# Mutations in a minibinder against putative enoyl-CoA hydratase 1

Target, putative enoyl-CoA hydratase 1: MSETTTAKTVVPFDEVKNLAGTDLGVTEWREVTQQMIDTFADATDDHQWIHTDPERAKDGPFGAPIAHGFLTLSLIIPFWSELFDVSGVKTKVNYGLDKVRFTSPVKVGSRIRMQITVKEVSEVKGNGLHLVADGTIEIEGQERPAVVATFLSRFYA

Starting binder: QRLTRAERLREDLEVAQQTQDYIDGMEEYEEEYRADGGNDEEKLAAFRRDTEEAAERLDAFLKRILQ

Modelled complex:
């Protein structure tokens, strides 16, 4: 376990633009459980055996079930909330993603965390801000990450 | 639910293809790391070891399902 835990960054709306280029740090580790995977499989209609059949997956190419890549990506939501918030806004929007790469499978029972860097912040109409962040979802004990993603968040005051 | 032999093979081959896609992504990640100036030898050794292990597991899996 990394000894480094990063305190959540909370800034007022008018100061968000000052975060461009800053490293927000890393989240706590979060375990990926079979229950999470099974729930995601039900929600997305993807019950491929490599995700949801532990007995078959034991003999498969990873030796255990693996998370859907999109389950791992979706965890950006709680990871982002753990490291950052903004005050003085009416609306926060998960606006989108740019480049996303799925760079390693995540076996059930693995622990993952996210490192986030704010890349840029720009003004948008409607008294809003457009924030671009780079996130790296790391796997405990492994140098290659699970996911590398650029994600887009918007805030409106 | 029970699968026919042909249905099981189809499902196994889909997973084999997905596994190859992960291996390709692992290799691409290492290439991008190097292209960005990455030269940490412990990291590079770890990347290669992970990719080689994945390839060996895929090969073993393919041998089992194609017998």
């Amino acid at each position: 376990m990394s000894e480094t835990t990063t305190a959540k960054t909370v800034v007022p709306f008018d100061e968000v633009k000052n975060l461009a280029g800053t490293d927000l740090g890393v989240t706590e580790w979060r375990e990926v459980t079979q229950q999470m995977i099974d729930t995601f499989a039900d929600a997305t209609d993807d019950h491929q055996w490599i995700h949801t059949d532990p007995e078959r997956a034991k003999d498969g190419p990873f030796g255990a079930p693996i998370a859907h890549g999109f389950l791992t990506l979706s965890l950006i939501i709680p990871f982002w909330s753990e490291l950052f918030d903004v005050s003085g806004v009416k609306t926060k929007v998960n606006y989108g993603l740019d480049k996303v790469r799925f760079t390693s499978p995540v076996k059930v029972g693995s622990r993952i965390r996210m490192q986030i860097t704010v890349k840029e912040v720009s003004e948008v109409k409607g008294n809003g801000l457009h924030l671009v962040a780079d996130g790296t979802i790391e796997i405990e004990g492994q140098e290659r990450p699970a996911v590398v993603a650029t994600f887009l968040s918007r805030f409106y005051a | 639910q029970r699968l026919t032999r042909a249905e099981r093979l189809r499902e196994d081959l889909e997973v084999a293809q997905q596994t190859q896609d992960y291996i390709d992504g692992m290799e691409e990640y290492e290439e991008e790391y190097r292209a960005d100036g990455g030269n940490d030898e412990e990291k590079l050794a770890a990347f290669r070891r992970d990719t080689e292990e994945a390839a060996e597991r895929l090969d073993a899996f393919l041998k089992r399902i194609l017998q």

All structures and binding effects described here are model predictions, not experimental findings.

## Y22→I

The binder bearing Y22→I, in helix 1, was predicted to bind about as well as the starting design, which remained the incumbent. Tyrosine had rested against target S104 and P105; isoleucine kept P105 and exchanged S104 for F62. One hydrophobic side chain could apparently stand in for another here.

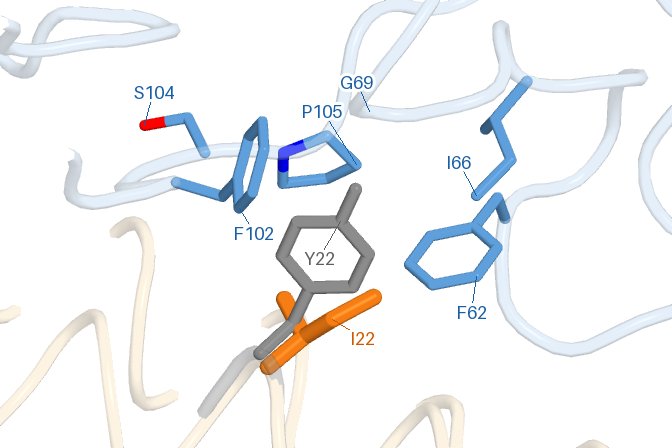
Binder Y22→I near target F62, S104 and P105, with the old side chain gray, the new one orange and target residues blue. Here and below, any dashes link polar atoms that lie close in one sampled model; a bond that most other predictions lack is treated as absent in the text.

## R8→D, E11→Y, Y22→F and E32→Q

Predicted affinity fell far below the incumbent's with R8→D, E11→Y, Y22→F and E32→Q. Binder F22 preserved the tyrosine's packing and added target F102. However, D8 only grazed target R56, which R8 had engaged closely, and the salt bridges from binder E11 to R56 and binder E32 to target R101 disappeared. The weakened hold on R56 was a plausible cause, though this variant could not separate the mutations.

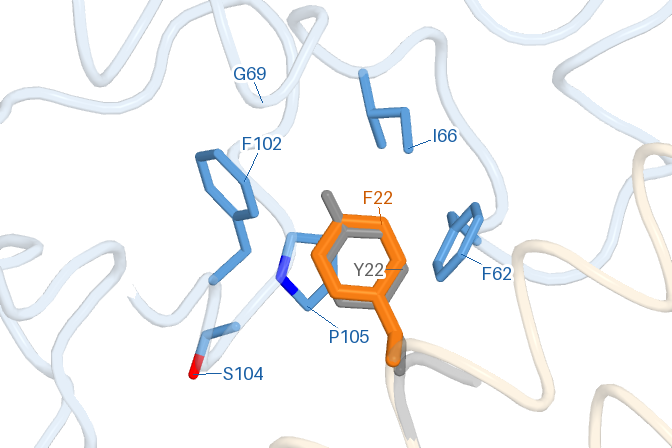
Binder Y22→F near target F62, F102, S104 and P105.

## Y29→R

For the binder carrying Y29→R, modelled association was strongly disfavored relative to the incumbent. The helix 1 tyrosine had lain against target T103, R144 and P145, whereas arginine made only glancing contacts. Binder K43 and F47, in helix 2, also lost their packing on target E143. The ring probably supported this whole patch, which a flexible cation beside R144 would do poorly.

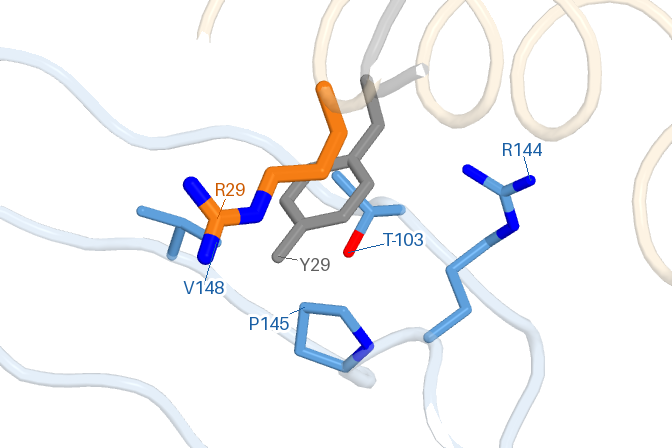
Binder Y29→R near target T103, R144, P145 and V148.

## E11→K

The E11→K variant was predicted to bind less well than the incumbent. The helix 1 glutamate had formed a salt bridge with target R56; lysine merely brushed target Q48 and W49. Hydrogen bonds from binder R8, Q18 and R57 were lost too. A positive side chain was presumably a poor partner for the target's arginine.

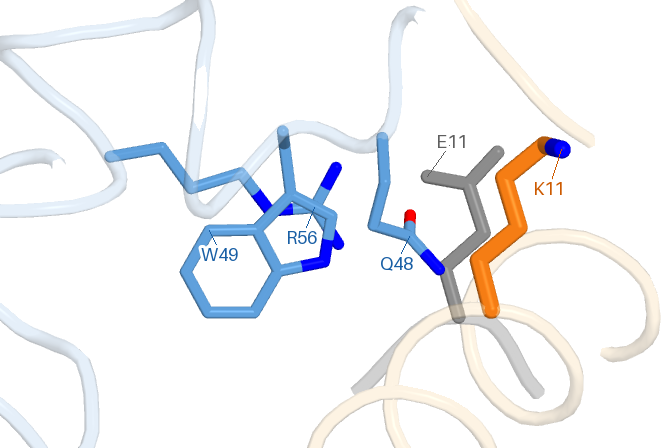
Binder E11→K near target Q48, W49 and R56.

## D12→Y, E14→R, F47→M and F61→Q

Computed affinity dropped steeply from the incumbent's with D12→Y, E14→R, F47→M and F61→Q. Binder D12 had paired with target R56, F47 had packed against target E143 and R144, and F61 had covered target W49, G60 and P61; E14 was peripheral. The variant could not be placed reliably on the target, so its new contacts were unknown. Removing a salt bridge and two aromatic rings together may have been too much.

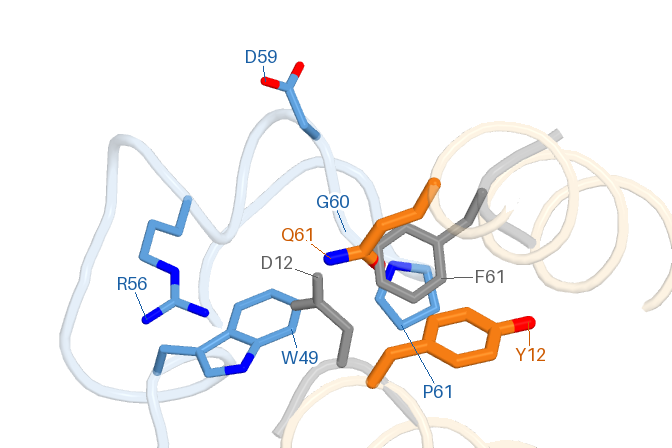
Binder F61→Q and D12→Y near target W49, R56, D59, G60 and P61.

## V15→T, E28→D, E32→R and F47→M

With V15→T, E28→D, E32→R and F47→M, predicted association was far less favorable than for the incumbent. Binder T15 kept most of valine's contacts but brought a hydroxyl to the nonpolar patch of target W49, I50 and P61. The salt bridges from binder E28 and E32 to target R101 vanished, and R32 put positive charge near target K99 and R101. Binder M47 held target R144 but not E143. Any of these changes could have contributed.

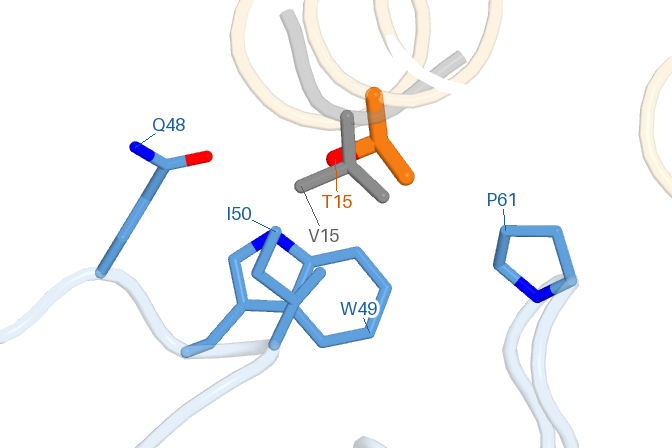
Binder V15→T near target Q48, W49, I50 and P61.

## M26→R, E28→M, E32→D and T51→I

The binder bearing M26→R, E28→M, E32→D and T51→I was expected to bind much more weakly than the incumbent. Binder R26 still lay against target R144, but now with a like charge, while the hydrogen bonds to R144 from binder T51 and F47 were lost. Binder M28 packed on target R101 without pairing charges, and D32 turned to target K99. Disruption around R144 was a likely, though unisolated, cause.

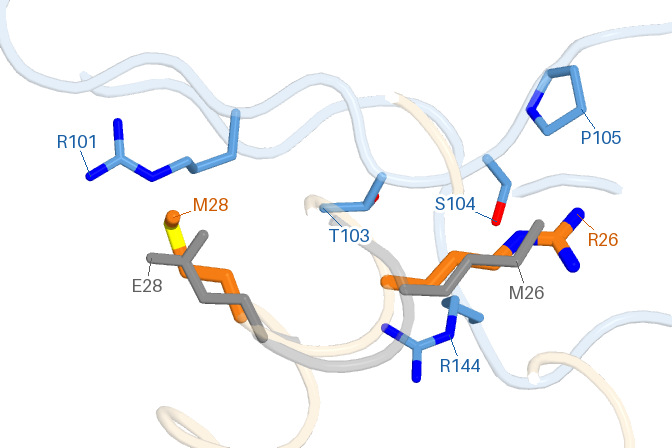
Binder M26→R and E28→M near target R101, P105 and R144.

## E32→Q

Predicted affinity with E32→Q alone did not depart appreciably from the incumbent's. This helix 1 position gave up its salt bridge to target R101 and made no lasting contact in return. The bridge thus seemed dispensable, perhaps because binder E28 also paired with R101. By itself, this mutation did not account for the earlier large decline that included it.

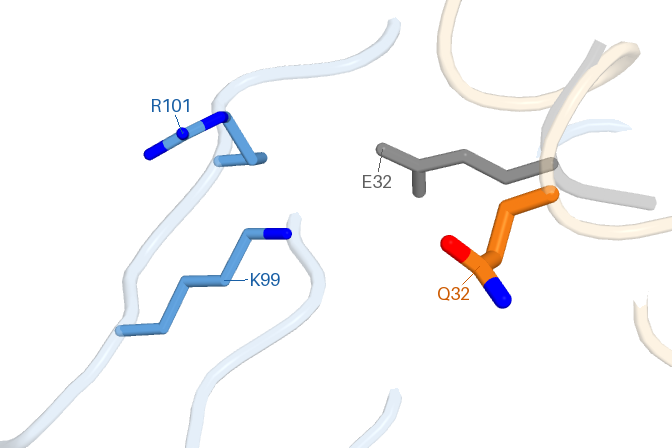
Binder E32→Q near target K99 and R101.

## E11→Q, Q18→E, E27→R and E42→K

For the binder carrying E11→Q, Q18→E, E27→R and E42→K, modelled association was on par with the incumbent, which was retained. Binder Q11 replaced the salt bridge to target R56 with a hydrogen bond and leaned on target W49, suggesting that a neutral polar partner could suffice. Binder E18 lacked glutamine's hydrogen bond to target Q48, and positions 27 and 42 had little or no target contact. The bridge from binder E28 to target R101 also lapsed, without evident net cost.

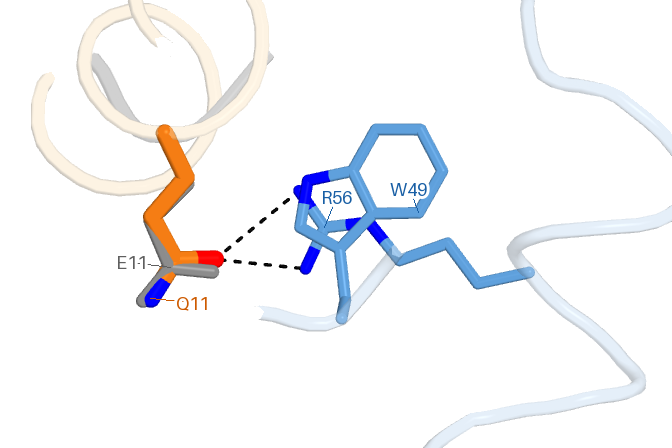
Binder E11→Q near target W49 and R56.

## A54→L

The A54→L variant was predicted to bind better than the incumbent and replaced it. Alanine, in helix 2, had made no consistent contact with the target. Leucine reached target F62, and binder Y22 now packed against that ring as well. The larger hydrophobic side chain probably filled unused space and buried more of the phenylalanine.

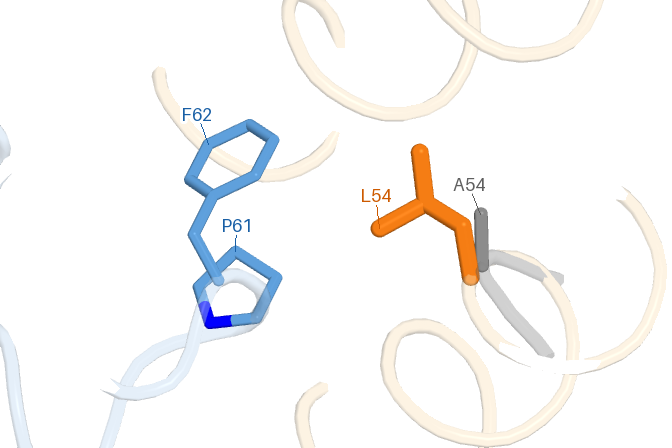
Binder A54→L near target P61 and F62.

## E14→D, Y22→K, K43→G and D50→S

Computed affinity fell sharply from the new incumbent's with E14→D, Y22→K, K43→G and D50→S. Binder K22 retained target F62 but lost S104 and P105, and G43 gave up lysine's packing on target E143. Positions 14 and 50 had made only marginal contacts, but binder Y29 also slipped off target R144. A charge at the largely nonpolar site of residue 22 and a helix-destabilizing glycine were both plausible liabilities.

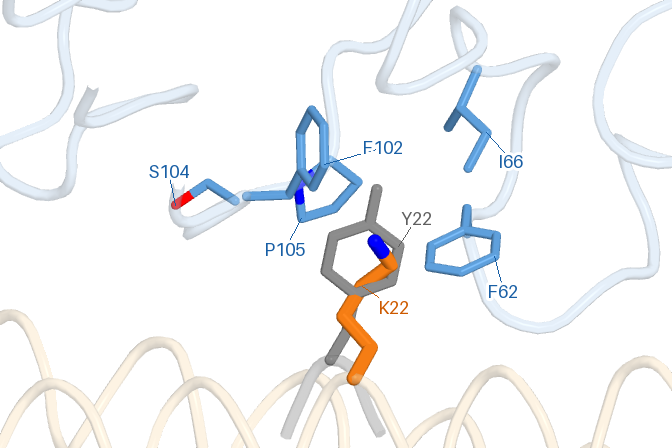
Binder Y22→K near target F62, F102, S104 and P105.

## E14→Q

With E14→Q, predicted association matched that of the incumbent, which stayed in place. Glutamate and glutamine alike only skimmed target Q48, so the charge at this peripheral helix 1 position appeared to matter little.

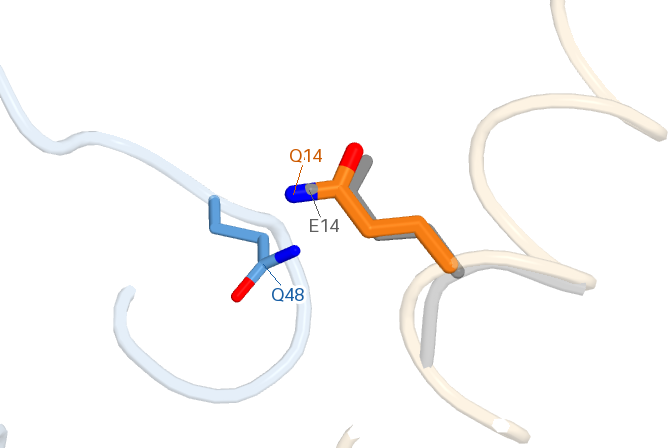
Binder E14→Q near target Q48.

## E11→Q, T19→A, G25→S and L54→Y

The binder bearing E11→Q, T19→A, G25→S and L54→Y was predicted to bind more tightly than the incumbent, and all four mutations were carried forward. Binder Y54 kept leucine's contact with target F62 and extended to P105 and K107. Where glycine had made no stable contact, binder S25 hydrogen-bonded to target R101 and the backbone of F102, on a target strand. Binder A19 preserved threonine's packing on target P61 and F62, and Q11 again engaged target W49 and R56. The broader ring and the new hydrogen bonds were attractive explanations, but neither was tested alone.

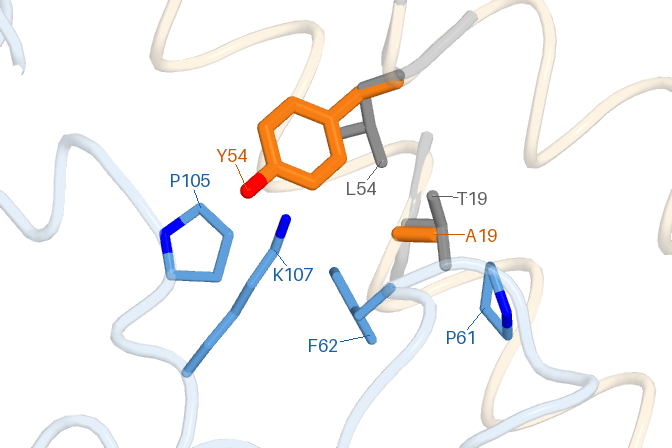
Binder L54→Y and T19→A near target P61, F62, P105 and K107.

## Q18→E

Modelled affinity with Q18→E was essentially that of the incumbent, and the mutation was not kept. The hydrogen bond from helix 1 to target Q48 gave way to faint contacts with Q48 and nearby residues. As in the earlier variant containing E18, that bond seemed to contribute little.

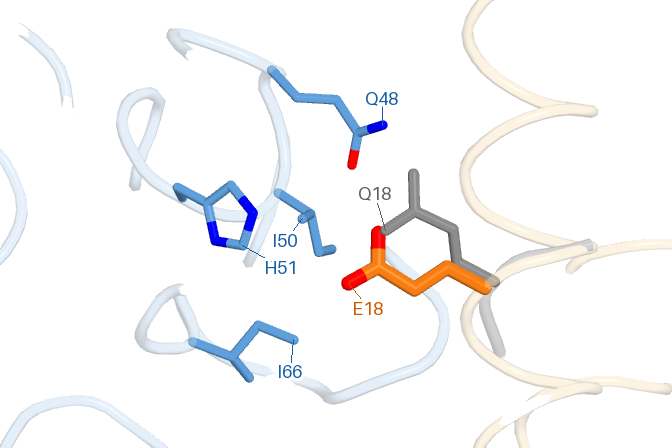
Binder Q18→E near target Q48, I50, H51 and I66.

## V15→P, Y29→F, E32→Q and R57→Q

For the binder carrying V15→P, Y29→F, E32→Q and R57→Q, predicted association was disfavored relative to the incumbent. Binder P15 and F29 kept their predecessors' contacts, and Q32 again lacked the bridge to target R101. Binder Q57, in helix 2, largely withdrew from target P61, F62 and G63, against which arginine had lain. That loss, or strain from a proline within helix 1, could have explained the decline.

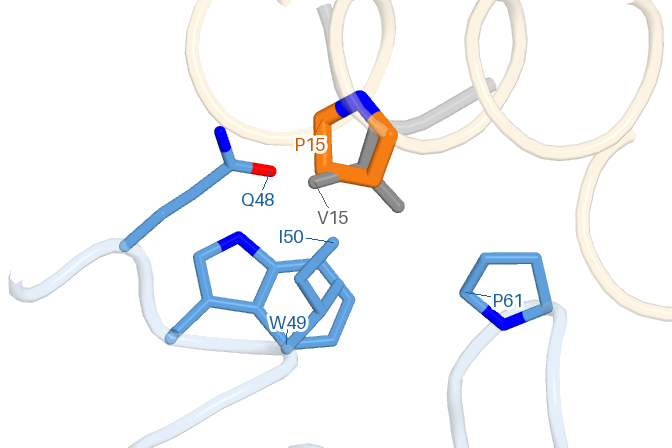
Binder V15→P near target Q48, W49, I50 and P61.

## Q11→Y

The Q11→Y variant was expected to bind more weakly than the incumbent. Tyrosine lost both the hydrogen bond to target R56 and the packing on W49, only grazing Q48, and binder R8 no longer rested on R56. Together with the lysine result, this suggested that position 11 was best served by a side chain able to accept a hydrogen bond from R56 without excess bulk.

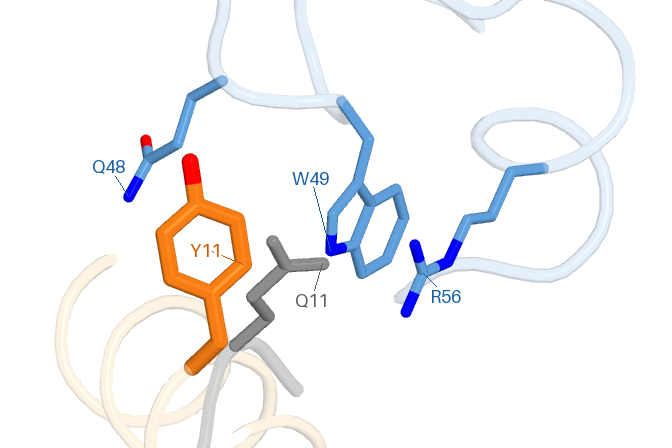
Binder Q11→Y near target Q48, W49 and R56.

## E32→M

Predicted affinity with E32→M stayed level with that of the incumbent, which was retained. Methionine traded the salt bridge to target R101 for slight contact with K99 and V148. A second uncharged replacement thus indicated that this position did not require an acid.

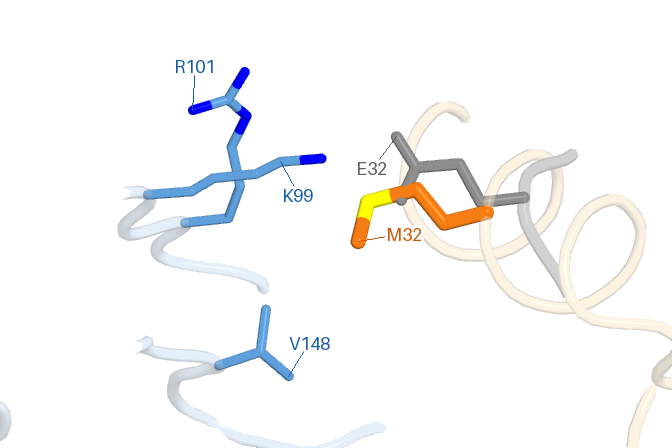
Binder E32→M near target K99, R101 and V148.

## L3→W, Q11→S, E32→D and R57→S

With L3→W, Q11→S, E32→D and R57→S, computed association was less favorable than for the incumbent. Binder W3, in a loop, made no persistent contact, and D32 preserved the bridge to target R101. Binder S11 hydrogen-bonded to target W49 instead of R56, while S57 exchanged arginine's packing on target P61, F62 and G63 for a hydrogen bond to the P61 backbone. Either serine may have been too short to do its predecessor's work.

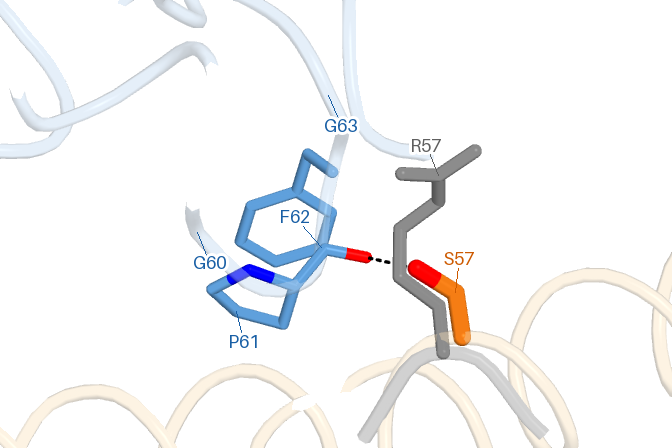
Binder R57→S near target G60, P61, F62 and G63.

## The best design

The best design overall differed from the start by E11→Q, T19→A, G25→S and A54→Y, the last by way of leucine. It was predicted to bind far better than the starting binder, with a confidently modelled interface.

Final binder: QRLTRAERLRQDLEVAQQAQDYIDSMEEYEEEYRADGGNDEEKLAAFRRDTEEYAERLDAFLKRILQ

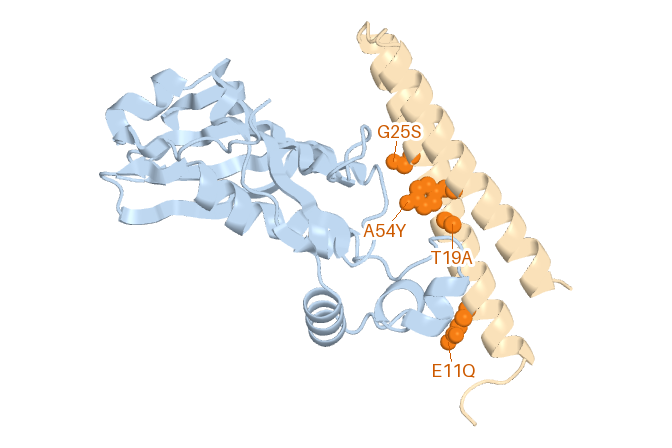
The final complex, with the target pale blue, the binder pale orange and side chains that differ from the start as orange spheres.

## What the predictions favored

The predictions favored hydrophobic cover over target P61, F62 and P105. Binder position 54 benefited from a large side chain: leucine helped alone, and tyrosine belonged to the best combination. Position 22 accepted tyrosine or isoleucine. Binder V15, R57 and F61 covered the surface around target W49 and P61, and appear worth keeping, although they were changed only alongside other residues.

Around target R144 and P145, the predictions favored the ring of binder Y29, supported by M26, F47 and the hydrogen-bonding T51. At target R56, they favored glutamate or glutamine at binder position 11, beside the salt bridge from D12. Binder S25 offered a small hydrogen-bonding side chain to target R101 and F102, though its separate contribution was unknown. Binder positions 14, 18 and 32 tolerated changes between acidic and neutral residues.

The clearest choices to avoid were arginine at binder position 29 and lysine or tyrosine at 11. New positive charges at 22, 26 or 32, proline at 15 and shorter side chains at 57 appeared only in combinations predicted to bind worse, and so merit caution.